The binder covers a patch of aromatic and aliphatic side chains, bordered by arginine-rich helices and polar loops, on a CENP-V/GFA domain-containing protein. All structures, and all verdicts on whether binding rises, falls or holds, are computed rather than measured.

Target sequence: MSPSPAPETHEGVCACGLIRYRLTGPPLFVHCCHCRACQRESGAAFAVNAMYESDRVHLLPRPSTDNSTSTTATAELDTHDLPTQSGRPQRLSRCPSCKIVLWSLYGDNSDYVRFIRVGTLAEPGVMPPDAHIFVGRKAPWVVLPEGARVFDEFYDREEAWPEETKQRMAQVAEKKRRDREPVKGMEGAKI

Starting minibinder, 65 residues: MMTRRERIREGGELRLFANLLLSDSEEEIQSVVSDFERDREDDPDLPVSAAERQFLERVQRRLSR

Predicted complex (target, then binder):
Amino acid sequence: MSPSPAPETHEGVCACGLIRYRLTGPPLFVHCCHCRACQRESGAAFAVNAMYESDRVHLLPRPSTDNSTSTTATAELDTHDLPTQSGRPQRLSRCPSCKIVLWSLYGDNSDYVRFIRVGTLAEPGVMPPDAHIFVGRKAPWVVLPEGARVFDEFYDREEAWPEETKQRMAQVAEKKRRDREPVKGMEGAKI
Amino acid sequence: MMTRRERIREGGELRLFANLLLSDSEEEIQSVVSDFERDREDDPDLPVSAAERQFLERVQRRLSR
Repeated sequence: MSPSPAPETHEGVCACGLIRYRLTGPPLFVHCCHCRACQRESGAAFAVNAMYESDRVHLLPRPSTDNSTSTTATAELDTHDLPTQSGRPQRLSRCPSCKIVLWSLYGDNSDYVRFIRVGTLAEPGVMPPDAHIFVGRKAPWVVLPEGARVFDEFYDREEAWPEETKQRMAQVAEKKRRDREPVKGMEGAKI
Repeated sequence: MMTRRERIREGGELRLFANLLLSDSEEEIQSVVSDFERDREDDPDLPVSAAERQFLERVQRRLSR
């Protein structure tokens, strides 16, 4: 009888090696975003981010070459807001040493969903974009693959997401509802 | 420093992304609707994108259940 296949995982690292992470399972959806904010933030023609539930993103201990690594803690990322005036501000989580972005977050969704910078994966080629968004801002010298799903602005989740993505995001929505609904009432009653 | 118009345009794209992608609860959805209305109080001719229109139609169906 054959063993079960290993669960799907992906690992990533910053440029200096301090921040290492593991992703469990496939991404929810991979965006190639051509908007001007992504161009400015990355210093590139676009940013490619893999959407994950936050509880599927695991920081790994720093690498060690000896048997005393049990006391080594994971390094903490520097997370800061970009200056915006309204809505869900974008937040960037960076390596505190080499300063590269590992993932971005959006306001009150920071504990629920992360957008992993695909270029920090050990093998970025395993997560090609599922959609190109804000293509109305695309640099004219960027050529997209034949058959790419392309949106001048953004897509409709109900039409674009695979069923597994919809199911996983429904669980995220339920978790948000639970976390936010009982907090004030329960603090006044019992802990 | 970016001009005010550039900030509005670029911030609007990030807000559209985050709002359309991540809003599920009634409170989140209502916040998006309120932002949409506020943007048009100061600029009534501000275009409604196809993505915004689809989102608002989804909201209307949900609220009429």

The binder's first helix initially lays Phe17, Leu21 and Leu22 across a target surface that includes Tyr106, Phe115 and Phe154. Each round modifies the best design so far, called the baseline.

In round 1, R7E is a predicted improvement for binding. Arg7, in helix 1, only grazes target Gln85, and Glu7 has no lasting partner. The binder shifts, however, bringing its Arg15 against target Thr84 and Pro89, so the benefit may be indirect. R7E is carried forward.

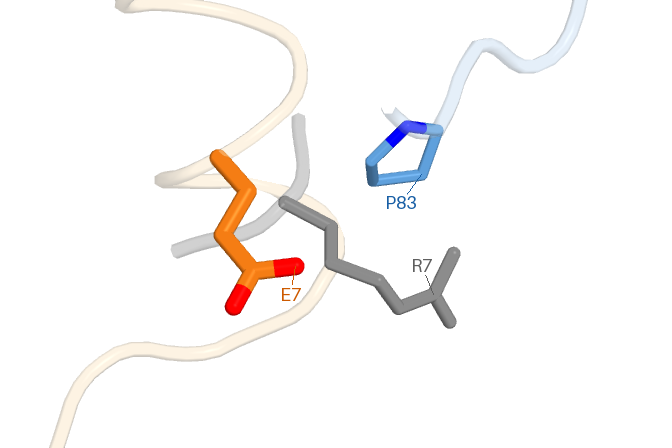
R7E near target Pro83, with the old binder laid onto the new pose (old side chain gray, new orange, target blue). In every panel, a dashed line is a polar contact in that particular model; the description keeps to bonds found in a majority of the models.

Round 2, L21K+D39E, reads as a large loss in predicted affinity. Binder Leu21 lies against target Tyr155, Arg157 and Trp161, while Asp39 in helix 2 hydrogen-bonds to target Ser86. The variant cannot be placed reliably. Burying lysine beside an arginine is a plausible cause, but neither replacement is tested alone.

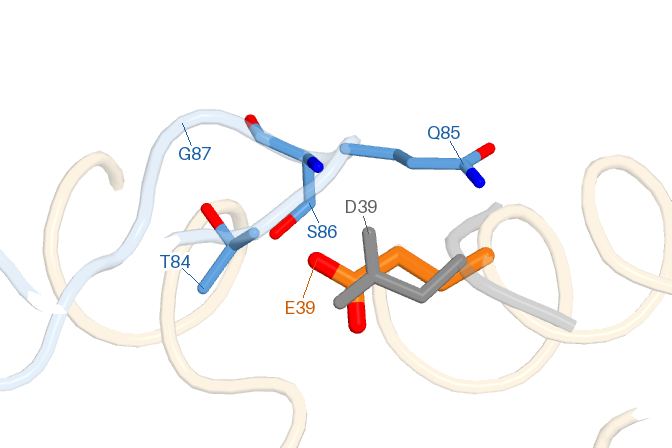
D39E, laid onto the earlier pose, with target Thr84 to Gly87.

Following S23A in round 3, the target is expected to be bound about as well as by the baseline. Ser23, in a binder loop, hydrogen-bonds through its backbone to target Arg157; alanine only brushes that residue and Lys176. The hydroxyl appears dispensable, though the baseline keeps serine.

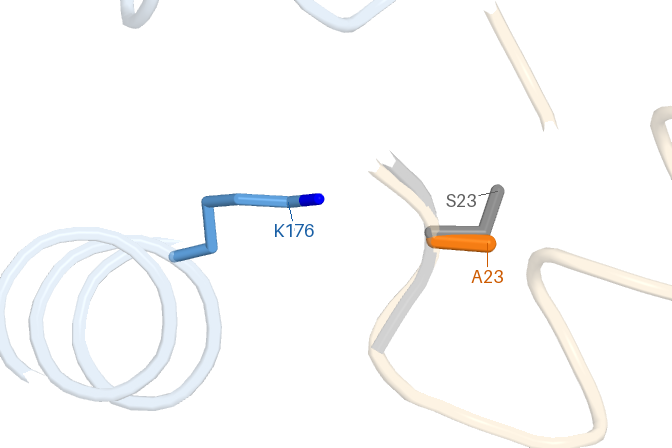
S23A beside target Lys176.

The F17Y variant of round 4 is predicted to bind less strongly. The binder's ring gains a hydrogen bond to target Glu153 and stays on Phe154, but exchanges Ile133 and Tyr155 for Phe134. Accommodating the hydroxyl may cost more in packing than the bond returns.

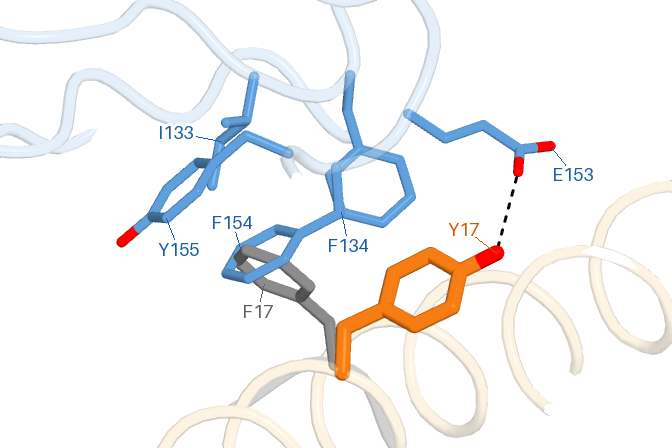
F17Y among target Ile133, Phe134, Glu153, Phe154 and Tyr155.

Set against the baseline in round 5, R15W+F55W shows inferior computed binding. Binder Trp15 keeps target Thr84 and bonds to the Arg88 backbone, but gives up Pro89 and Gln90. In helix 3, either ring at position 55 meets target Phe154. Contacts change more at position 15, although either replacement could be responsible.

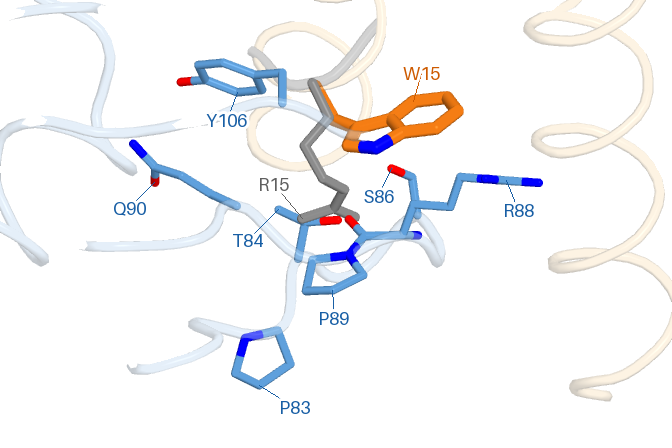
R15W with target Thr84, Arg88, Pro89 and Gln90.

Introduced in round 6, D43N is a large predicted improvement. Asp43, in a binder loop, has no stable contact, whereas asparagine hydrogen-bonds to target Gln85. The neutral amide can donate as well as accept such bonds, which may secure this edge of the interface. Binder Arg15 also reaches target Tyr106. D43N joins the baseline.

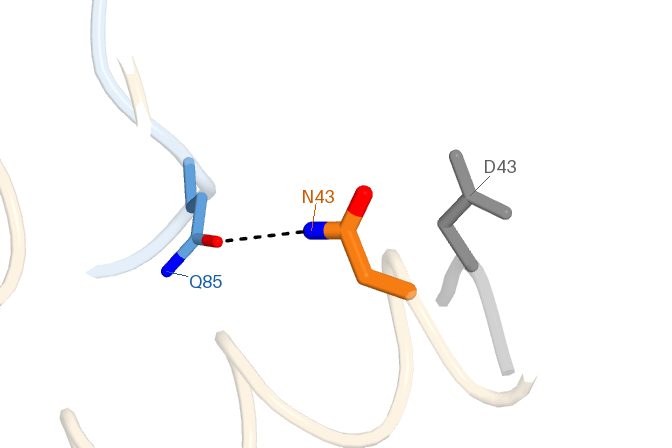
D43N beside target Gln85.

For R15Q in round 7, the prediction points to a loss in affinity. Binder Arg15 now hydrogen-bonds to the backbone of target Ser86 and Arg88. Glutamine touches target Thr84 and Tyr106 but makes neither bond, suggesting that this loop suits arginine's long reach and charged, multiple-donor tip.

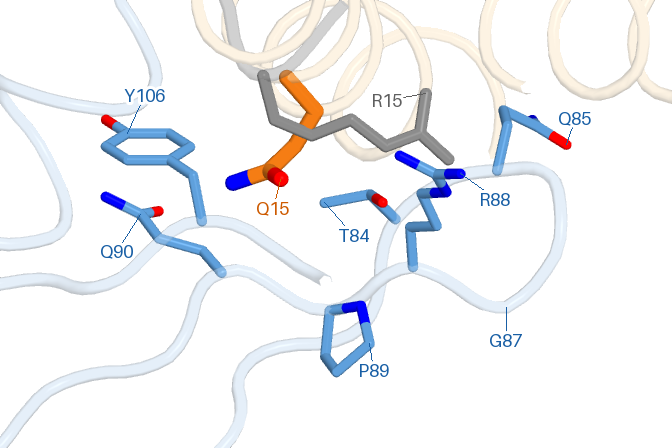
R15Q with target Thr84, Arg88 and Tyr106.

After L21M in round 8, modelled binding roughly matches the baseline, which is retained. Methionine preserves the binder leucine's contacts and extends to target His31 and Phe115. The pocket appears to accept a flexible nonpolar chain without rewarding the extra contact.

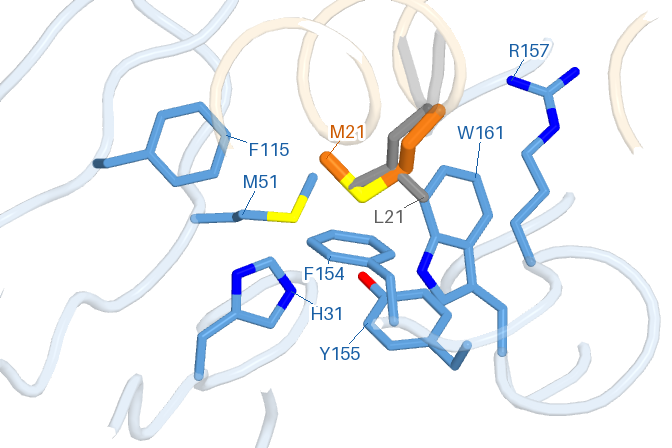
L21M among target His31, Met51, Phe115, Phe154 and Trp161.

Round 9's A18I variant is expected to bind about as strongly and is not adopted. Binder Ala18 rests on target Tyr106, and isoleucine adds Phe115 and Phe154. Losses elsewhere, including the hydrogen bond from binder Asp42 to target Ser86, may offset the added packing.

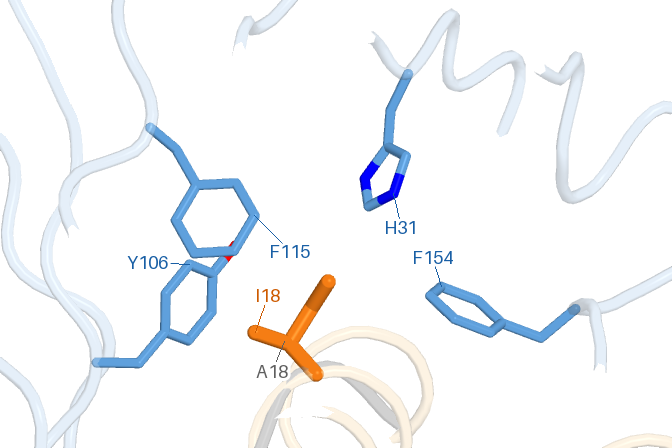
A18I with target His31, Tyr106, Phe115 and Phe154.

Compared with the baseline in round 10, L22D+D42L is far inferior in predicted binding. Binder Leu22 sits against target Asn109, Val113 and Phe115, and binder Asp42 hydrogen-bonds to target Ser86. No dependable arrangement emerges for the variant. Placing a charge on a largely nonpolar surface and removing a polar partner could both contribute.

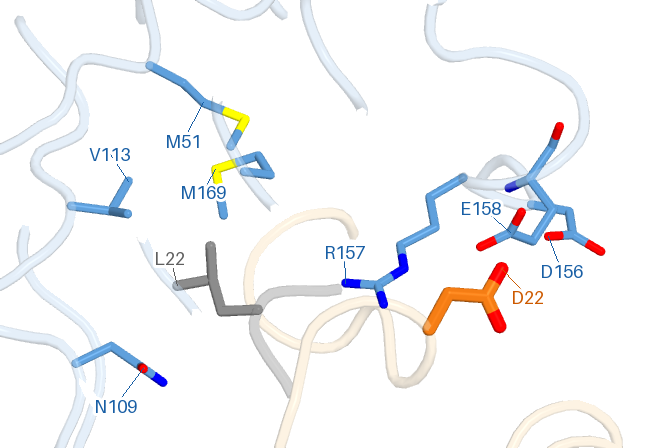
L22D, laid onto the earlier pose, near target Met51, Asn109 and Val113.

On its own in round 11, L21D is a large predicted setback. Binder Leu21 nestles among target Met51, Phe154, Tyr155, Arg157 and Trp161; with aspartate, the binder's placement becomes uncertain. Stripping water from a short carboxylate is probably too costly here, despite the nearby arginine.

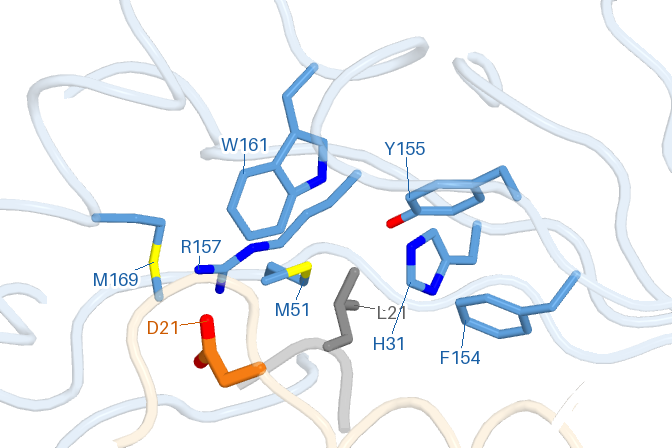
L21D, laid onto the earlier pose, among target Met51, Phe154, Arg157 and Trp161.

The computed verdict on A51H+R62W in round 12 is a large loss in affinity. In helix 3, His51 only skims target Glu153, where alanine fits closely. Binder Trp62 removes a like-charge pairing with target Arg157 and bonds to Asp156, but binder Asp24 loses its salt bridge to that arginine. Either bulky replacement might unsettle the interface.

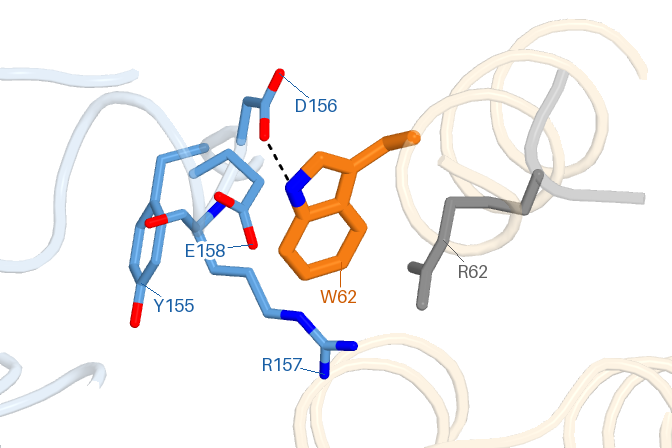
R62W near target Tyr155 to Glu158, with the old binder laid onto the new pose.

Following R15L+D35W in round 13, the target is expected to be bound less well. Binder Leu15 touches target Pro89, Gln90 and Tyr106 but lacks arginine's bonds to the loop backbone. In helix 2, Trp35 stays against target Arg88 without aspartate's salt bridge and hydrogen bond. Both replacements sacrifice polar interactions, and their effects cannot be separated.

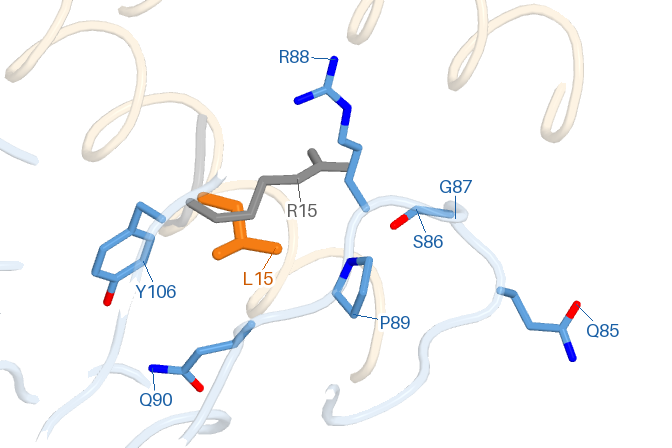
R15L with target Ser86, Arg88, Pro89, Gln90 and Tyr106.

The L14Y variant of round 14 is modelled as binding less strongly. Binder Leu14 contacts target Cys33 and Phe134; tyrosine keeps both, adds Tyr106, Ile133 and Phe154, and hydrogen-bonds to His31. These gains do not explain the result, although binder Glu10 does lose its bond to the target Arg36 backbone.

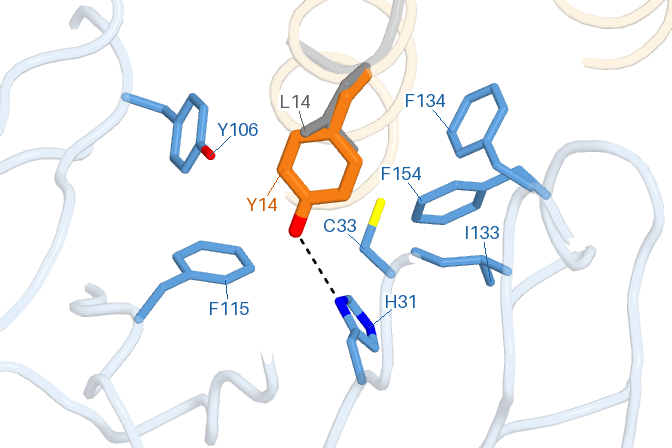
L14Y among target His31, Cys33, Tyr106, Phe134 and Phe154.

Against the baseline in round 15, R62P shows far inferior predicted binding. Binder Arg62 sits near the like-charged target Arg157, while proline makes no persistent contact. Relieving repulsion should help, so the loss may instead reflect proline disturbing helix 3. Binder Glu10 also loses its salt bridge to target Arg137.

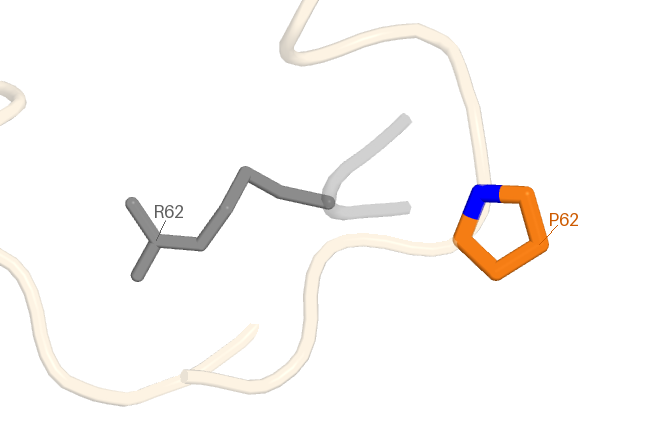
R62P, with the old binder laid onto the new pose and no target residue close enough to draw.

Introduced together in round 16, D39L+R58F is a predicted improvement. Binder Leu39 gives up aspartate's hydrogen bond to target Gln85 and scarcely reaches it. In helix 3, Phe58 lies against target Tyr155 and Asp156, replacing arginine's bond to the Tyr155 backbone. Aromatic packing may help, but neither replacement can be credited separately. Both enter the baseline.

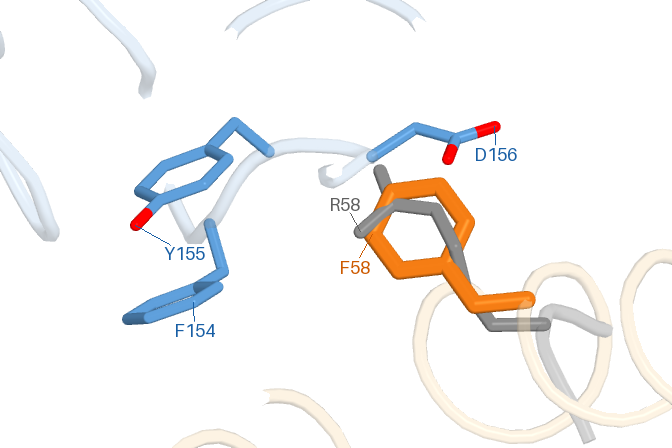
R58F beside target Phe154, Tyr155 and Asp156.

For L21Q in round 17, the prediction suggests no real difference in affinity, and leucine stays. Binder Gln21 retains contact with target Phe154 and Trp161, keeps the backbone bond to Arg157 and hydrogen-bonds to Tyr155. A neutral polar group seems tolerable here when it finds a partner.

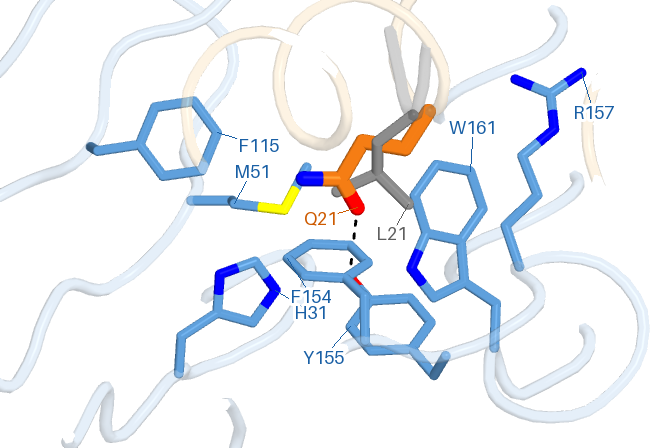
L21Q among target Phe154, Tyr155, Arg157 and Trp161.

After D24Y in round 18, the target is expected to be bound far less well. Asp24, in the loop after helix 1, forms salt bridges with target Arg157 and Lys176. Tyrosine instead meets target Gly107, Asp108 and Asn109, and the binder shifts. The carboxylate probably anchors this loop in a way the new hydrogen bonds cannot.

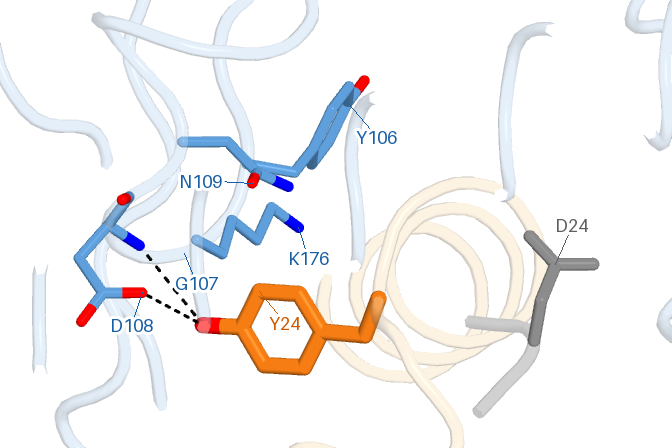
D24Y near target Tyr106 to Asn109 and Lys176, with the old binder laid onto the new pose.

The best design overall is the round 16 baseline, R7E+D39L+D43N+R58F. It has a confidently modelled interface and is predicted to bind far better than the start.

Final sequence: MMTRREEIREGGELRLFANLLLSDSEEEIQSVVSDFERLREDNPDLPVSAAERQFLEFVQRRLSR

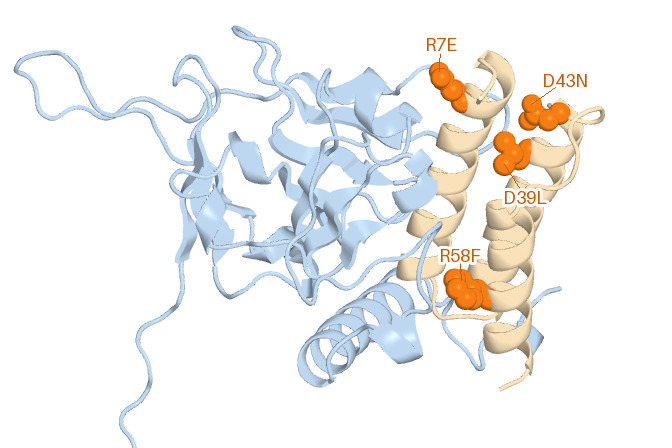
The final complex, with the target pale blue, the binder pale orange and side chains that differ from the start as orange spheres.

The predictions favor a binder whose first helix covers the target's aromatic patch with Leu14, Phe17, Ala18, Leu21 and Leu22. Position 18 also accepts isoleucine, and position 21 methionine or glutamine. Around this core, they favor arginine at 15 and asparagine at 43 to engage the target's Thr84 to Pro89 loop, and aspartate at 24 between target Arg157 and Lys176. Binder Glu7, which pairs with target Arg40 in the final model, is preferred to arginine, and Leu39 and Phe58 are favored as a pair.

The predictions disfavor aspartate at binder position 21, tyrosine at 14, 17 or 24, and proline at 62. Paired replacements suggest, less directly, avoiding other charges in the core. Additional contacts alone do not reliably improve predicted binding.